Researcher: The target is the chemotaxis protein CheD from Pseudomonadota: MQPMILEPLGPLHTLHPGDVVCAERGDRFETLLGSCVAIVLTDPRRTVGAMCHIVHASRAVAGVAETGAYAEVALDTMYALLRARGIEPTQCLAYVYGGGNMFPSLFTTAHVGERNARWALDALAQDGVQVLFHDLGGQRYRRLSWTVGPEAPQVTAVPI

The starting design is a 72-residue minibinder: MKIEIKNKYKKLKEENVNDKYRLYKATDKDGILYIRLYATDNERVIIDLYVLPDSKEIDKIFKKVIKELKKR

The two are predicted to dock like this:
């Protein structure tokens, strides 16, 4: 696997809460993260990439929703999309971002952002997926952008 | 390929906190309650402040977040 796409401007995929995307080298992903968490997966040769935007680490109190807003569904969907492209998820590299809380004094129990972040790291570890980097928690909201390829995702703070 | 999620939010309450912030209380089909922040000076970015479904707690947090946002 040789050619790197250094400058091509592939399609831009803007992820909203619950979205899951999987695309080829050169495609661009963008999302905004408050308490939600994004998981980025890519094969070691950086030929394919997937991203999700999860809202809930646990199932809803009501009936279980079958959407990518729920962490288990999002991750399972990412794995299925990668497998459809011949990429085994356990061989992927991961990046994890989000889980912020700008008002830590207002929440008397563990904030949803902390639960999402912990779930994501635990789930990837349990599945044997290597996490190369994470930027989680804290009093910050994040703009995440990534081009499928050799560069790591870029994160900037969202001013509030 | 992008998989679009059909779960839609329903706005229950809106507070125009100031010229920089609007705060929403919202719900979805599953009855989950959300507090959502729209920060207009951040290029119209919507940033979710999510709270698990406990209706007594969400109203307290909604009021407290409004007070915190007014300080900004």
């Amino acid at each position: 696997m040789q050619p790197m796409i250094l400058e091509p401007l592939g399609p831009l995929h803007t992820l909203h809460p619950g979205d899951v995307v999987c695309a080829e080298r050169g495609d661009r992903f963008e999302t905004l993260l408050g308490s939600c968490v994004a998981i980025v997966l890519t094969d070691p040769r950086r030929t394919v990439g997937a991203m999700c935007h999860i809202v809930h680490a646990s199932r809803a109190v009501a009936g279980v929703a079958e959407t990518g807003a729920y962490a288990e569904v999002a991750l399972d969907t990412m794995y299925a999309l990668l497998r459809a492209r011949g990429i085994e998820p356990t061989q992927c590299l991961a990046y994890v971002y989000g889980g912020g809380n700008m008002f830590p004094s207002l929440f008397t129990t563990a904030h949803v952002g902390e639960r999402n972040a912990r779930w994501a790291l635990d789930a990837l570890a349990q599945d044997g997926v290597q996490v190369l980097f994470h930027d989680l928690g804290g009093q910050r909201y994040r703009r995440l952008s990534w081009t499928v390829g050799p560069e790591a995702p870029q994160v900037t703070a969202v001013p509030i | 390929m992008k998989i679009e999620i059909k779960n839609k939010y329903k706005k229950l309450k809106e507070e125009n906190v100031n010229d920089k912030y609007r705060l929403y209380k919202a719900t979805d089909k599953d009855g989950i309650l959300y507090i959502r922040l729209y920060a207009t000076d951040n290029e119209r970015v919507i940033i979710d402040l999510y709270v698990l479904p406990d209706s007594k707690e969400i109203d307290k947090i909604f009021k407290k977040v409004i007070k915190e946002l007014k300080k900004r």

How does it sit?

Modeller: The structures and outcomes here are all computed predictions, untested by experiment. The binder's M1 and I3 form backbone hydrogen bonds with target C22 and V20, while its K2 makes a salt bridge with target D19. On the binder's fourth strand, D48 pairs backbones with target S35, and V45, I47, L49 and Y50 cover a largely hydrophobic surface including CheD's L32, Y141, F103 and V112. The binder's helix rests against target F103, L106 and F107.

Researcher: The first round changes a binder loop with D30E. What happens?

Modeller: It scores about level with the start, which is retained. D30 hydrogen bonds to target Y70, whereas the longer glutamate lies against target V64. The charge is preserved, and the exchanged contacts may roughly offset each other.

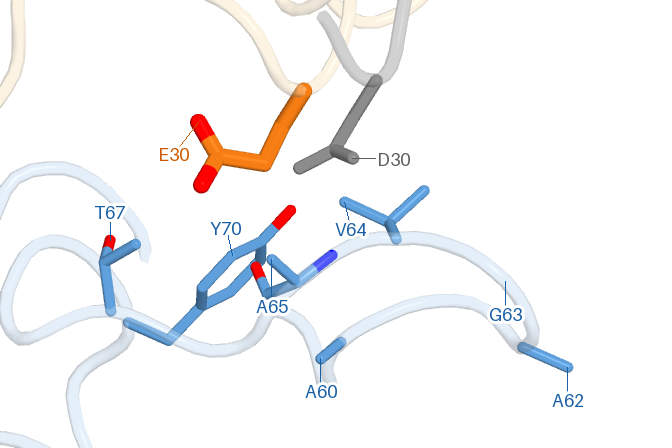
D30E near target V64 and Y70, with the old side chain gray, the new one orange and target residues blue. Only one of the repeated predictions is pictured each time, with dashes for its possible hydrogen bonds; only those that persist from model to model count as bonds in the text.

Researcher: What about D30N with L37V?

Modeller: That is a poorer predicted binder. Originally, D30 bonds to target Y70 and L37, on the third strand, grazes target I160. Removing the charge or shortening the leucine could matter, but the variant cannot be placed reliably, so its contacts are unknown.

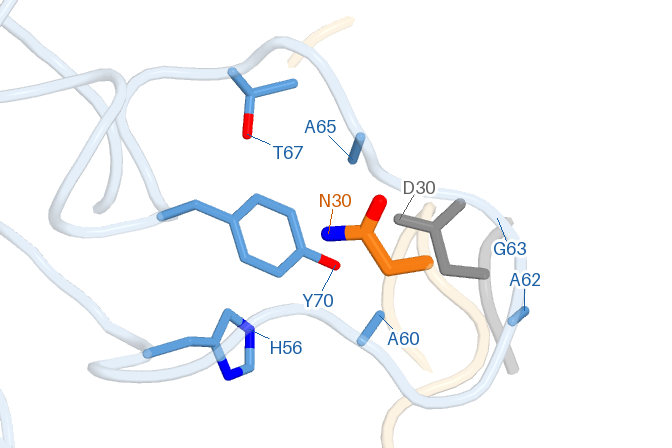
D30N laid onto the earlier pose, near target H56, T67 and Y70.

Researcher: And Y50L with V65D?

Modeller: This pair scores far below the start. Y50 ordinarily touches target V112, and V65 in the helix meets target F103. The new arrangement is uncertain, though burying a charged aspartate against a phenyl ring would plausibly be costly. Losing the tyrosine may also contribute.

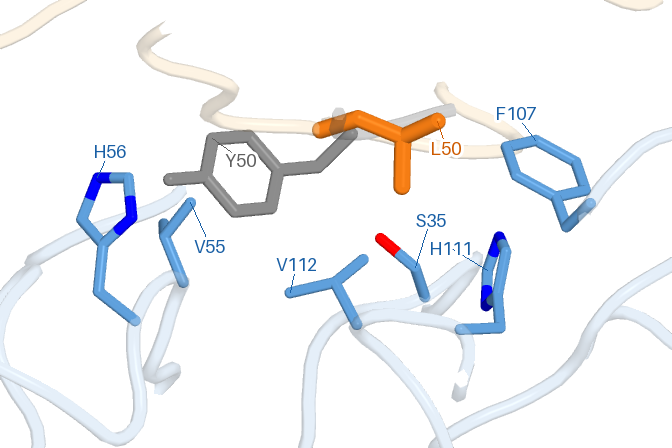
Y50L overlaid on the earlier pose, with target F107, H111 and V112.

Researcher: How does E68P fare in the helix?

Modeller: It is less likely to bind, by the model. E68 lies against target F103, while the proline variant has no dependable pose. Proline lacks the backbone hydrogen that a helix uses for bonding, so it may distort this part of the binding face.

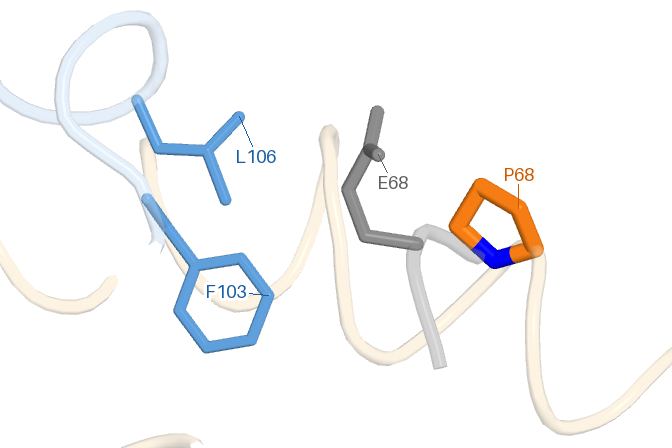
E68P placed on the earlier pose, beside target F103 and L106.

Researcher: What comes of M1V with V65Q?

Modeller: The result is far inferior by the score, and its placement is unresolved. M1 had bonded to target C22 and touched target L81. Both polar replacements for V65 accompany large declines, suggesting that target F103 prefers a nonpolar neighbour, but neither change is seen alone.

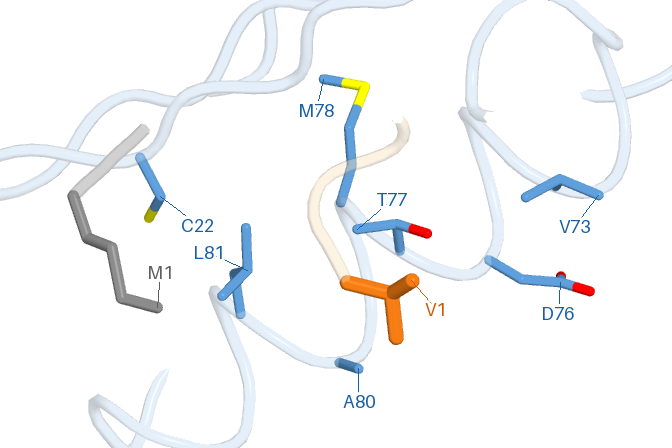
M1V laid onto the earlier pose, near target C22, T77 and L81.

Researcher: What do V51F and L52Y do on the fourth strand?

Modeller: They make a poorer predicted binder, so the start remains the best design so far. Neither original residue contacts CheD consistently, and the variant's position is uncertain. The contacts don't explain this result.

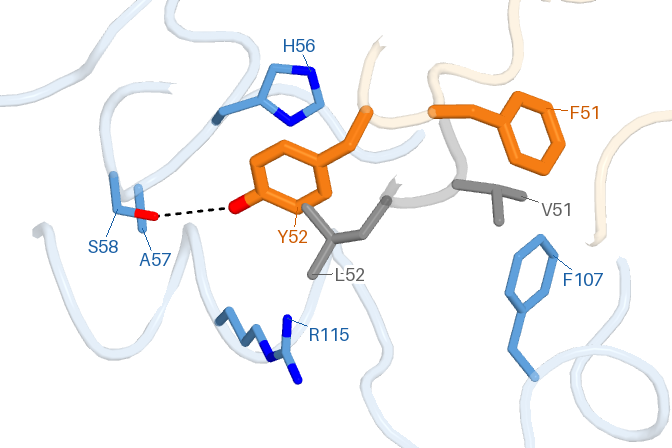
V51F and L52Y with target H56, F107 and R115.

Researcher: And I5L together with I47W?

Modeller: The score is essentially unchanged, and neither is kept. Binder position 5 loses its contact with target T67. The bulky tryptophan meets target M102 and F103, where I47 met Y141 and I160. As the binder shifts, its D48 gains a hydrogen bond to target Y141 and its M1 loses the bond to target C22, so gains may balance losses.

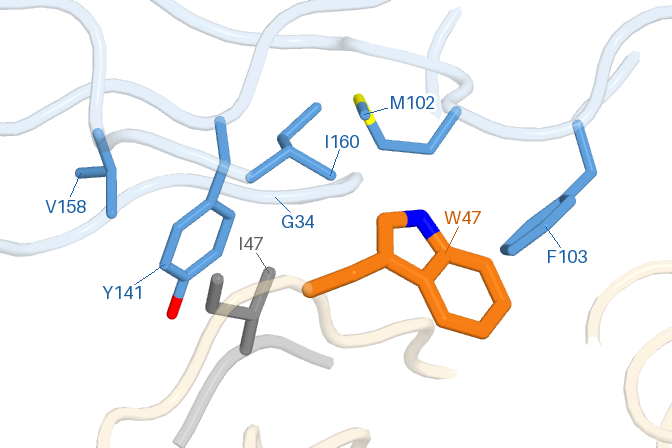
I47W among target M102, F103, Y141 and I160.

Researcher: How about V45Y with Y50T?

Modeller: The modelled interface improves, making this the best design so far. Binder position 45 trades target L32 for P17, and the smaller T50 touches target F107 instead of V112. The binder's I47 also picks up target L33. Threonine suits strands and tyrosine offers more packing surface than valine, but their contributions cannot be separated.

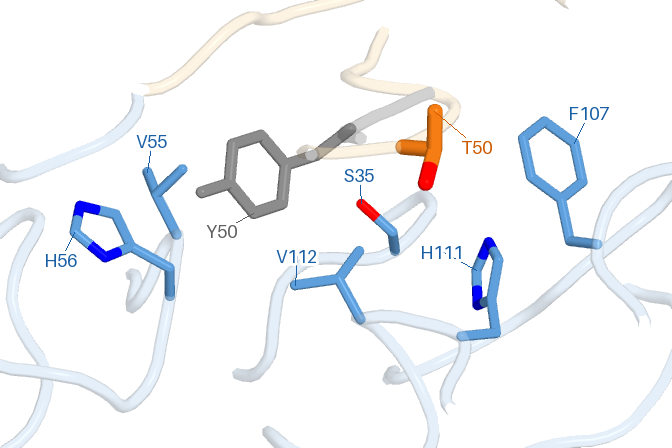
Y50T near target F107, H111 and V112.

Researcher: On that background, what do R36M and R72A give?

Modeller: They score below it and are dropped. R36 only brushed target P17, but the terminal R72 lay against target I160 and hydrogen bonded to its backbone. Neither replacement holds a contact, and the binder moves. Losing R72's reach is a plausible cause, although the pair also removes positive charge at both sites.

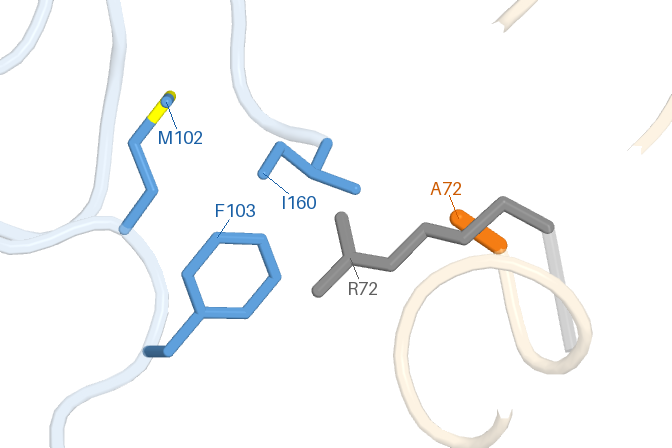
R72A with target M102, F103 and I160.

Researcher: What does L49I do by itself?

Modeller: It gives a better predicted binder and is carried forward. Like the leucine, I49 touches target Y141 and makes a backbone hydrogen bond to target H111, but it also reaches target F103. Meanwhile, binder Y45 moves from target P17 to L32. Isoleucine branches nearer the backbone, which favors strands and may fit these aromatic rings more closely.

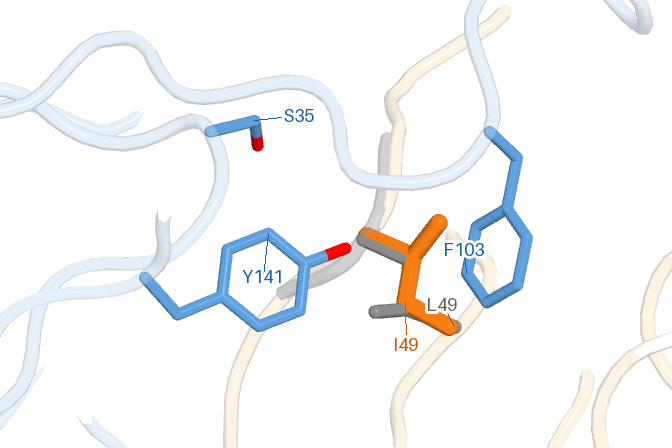
L49I beside target S35, F103 and Y141.

Researcher: What about K2D with L37Q?

Modeller: The modelled interface deteriorates sharply. K2 had a salt bridge to target D19 and a hydrogen bond to target T14, while L37 rested on target I160. Both positions disengage and the binder shifts. Aspartate could be repelled by target D19, and polar glutamine is probably a poorer partner for isoleucine.

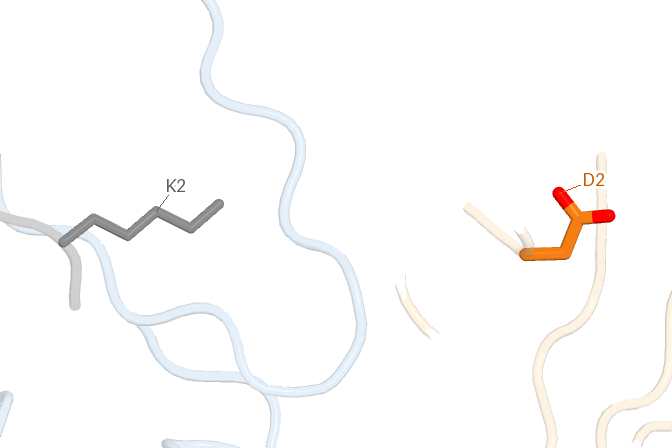
K2D with the old binder laid onto the new pose and no target residue near enough to draw.

Researcher: And I5G, in the binder's opening loop?

Modeller: It scores far below the best design so far and is not kept. Isoleucine's packing against target T67 gives way to backbone hydrogen bonds with target G18 and D19. The binder repositions, losing the bond from its D30 to target Y70 and the contact from its L37 to target I160. Flexible glycine may leave the loop poorly anchored.

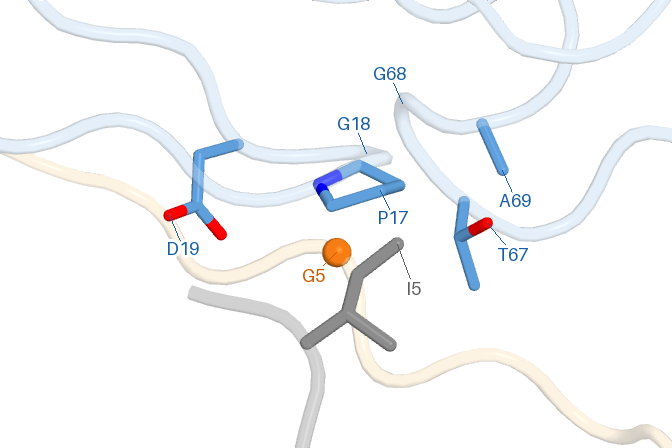
I5G near target G18, D19 and T67.

Researcher: What happens with I5G and N7I together?

Modeller: This design is more likely to bind, by the model, and becomes the best design so far. G5 bonds through its backbone to target D19, while I7 settles against target V55 and A69, where asparagine had no lasting contact. Since I5G alone fared badly, N7I makes the difference here, perhaps by supplying a replacement hydrophobic anchor. Whether it needs the glycine is unknown.

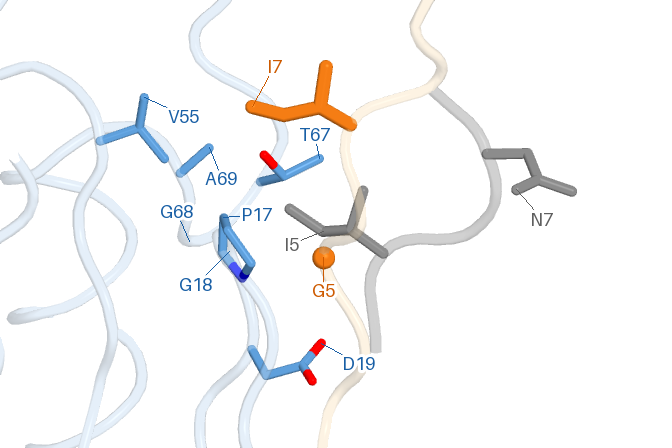
I5G and N7I with target D19, V55, T67 and A69.

Researcher: How does V51Y turn out?

Modeller: It is a much poorer predicted binder. In the best design so far, V51 sits against target V112. Tyrosine meets target A60 instead, and further along the strand, binder Y45 loses its hydrogen bond to target P159 and binder I47 leaves target G34. The ring may be too large for the strand to stay well seated.

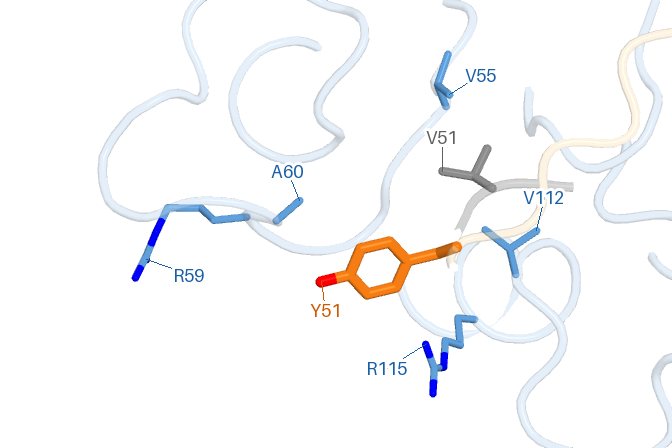
V51Y near target A60, V112 and R115.

Researcher: And D48N combined with V51Y?

Modeller: That falls far below the best design so far. D48 had backbone bonds to target S35 and touched target C36, whereas N48 lies against target P17. Y51 moves to target F103 and F107 as the binder shifts. The tyrosine was damaging alone, so this decline need not come from asparagine.

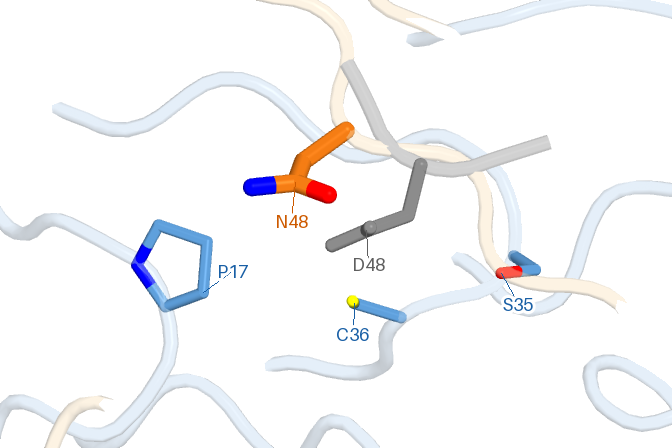
D48N with target P17, S35 and C36.

Researcher: What about R36W with V51Y?

Modeller: By the score, it is greatly inferior. Tryptophan loses R36's faint contact with target P17. Y51 reaches target H56 and V112, yet the salt bridge from binder E43 to target R143 disappears, as does L37's contact with target I160. Even with target V112 still engaged, the larger ring seems to disturb the fit elsewhere.

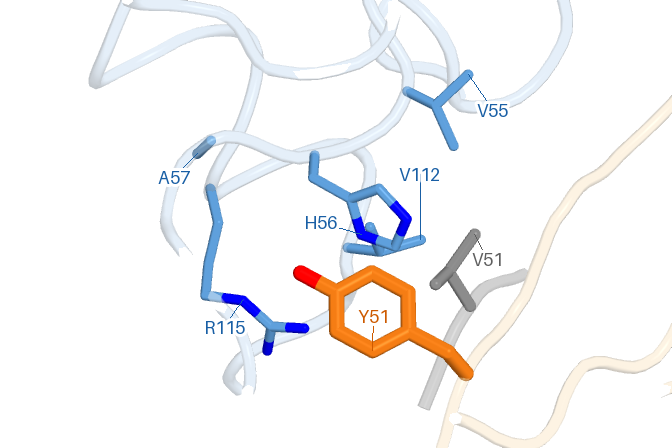
V51Y beside target H56, V112 and R115.

Researcher: What does D48N do alone?

Modeller: It roughly ties with the best design so far, so aspartate stays. N48 preserves the backbone pairing with target S35 and the contact with target C36. This suggests the charge matters little here, and points to tyrosine as the main problem when D48N and V51Y came together.

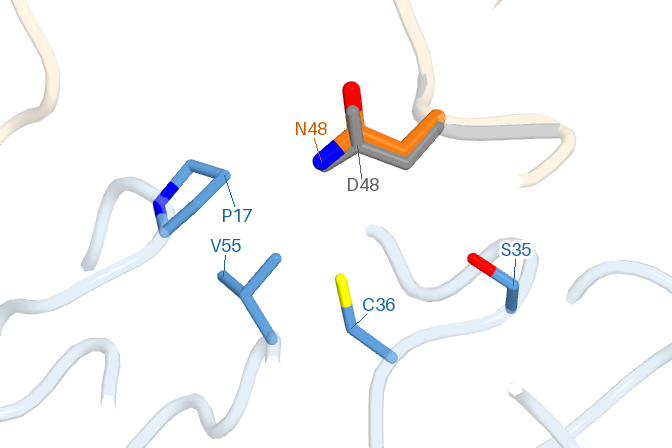
D48N near target S35, C36 and V55.

Researcher: And I3L with L69K?

Modeller: The model makes this far less likely to bind. L3 retains I3's backbone bond to target V20 and its packing with target L81. However, K69 loses the contacts that L69 made with target F103 and I160, and the binder shifts. A charge on the helix's hydrophobic face is the likelier cause, though it is not isolated.

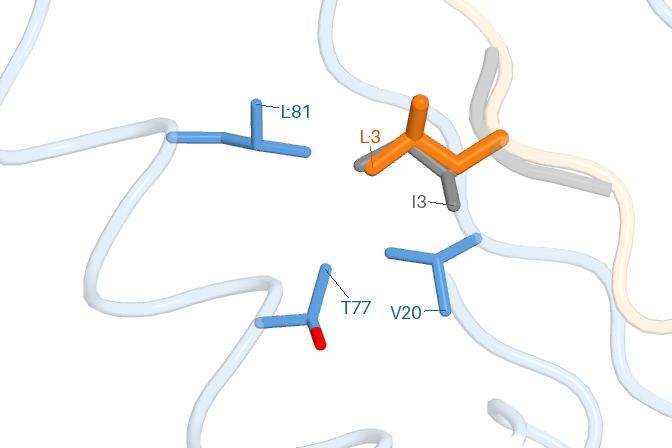
I3L beside target V20, T77 and L81.

Researcher: Which design is best overall?

Modeller: The one carrying I5G, N7I, V45Y, L49I and Y50T. It scores far above the start, with a confidently predicted interface.

Its sequence is: MKIEGKIKYKKLKEENVNDKYRLYKATDKDGILYIRLYATDNERYIIDITVLPDSKEIDKIFKKVIKELKKR

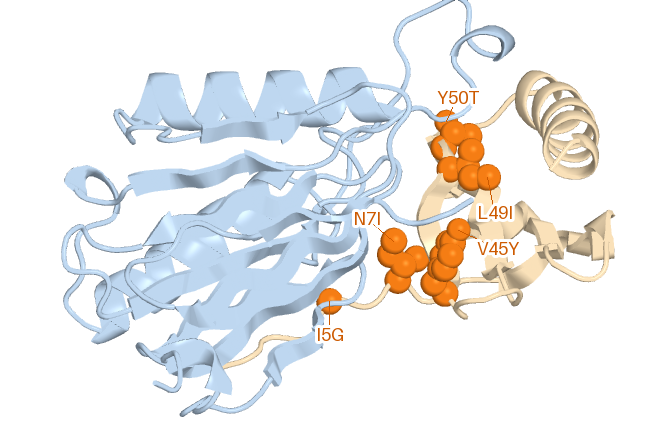
The final complex, with CheD pale blue, the binder pale orange and side chains that differ from the start as orange spheres.

Researcher: What does CheD want from a binder?

Modeller: The predictions favor a strand that pairs with target S35 through the backbone of position 48, where aspartate or asparagine serves. Around it, they favor branched hydrophobic side chains: I47 against target L33 and Y141, I49 against target F103, and a compact V51 against target V112. Y45 and T50 help as a pair, ending up against CheD's L32 and V158, and its F107 and H111, respectively.

In the binder's opening loop, the preferred pattern is backbone pairing with target V20 and C22, a positive K2 beside target D19, and G5 accompanied by a hydrophobic I7 on target V55 and A69. Elsewhere, nonpolar V65 and L69 cover target F103, while L37 and the long R72 meet target I160.

The predictions argue against tyrosine at binder position 51, proline at 68, and glycine at 5 without I7. They also disfavor polar replacements at 37, 65 and 69, a negative charge at 2 and alanine at 72, though that evidence comes only from paired changes.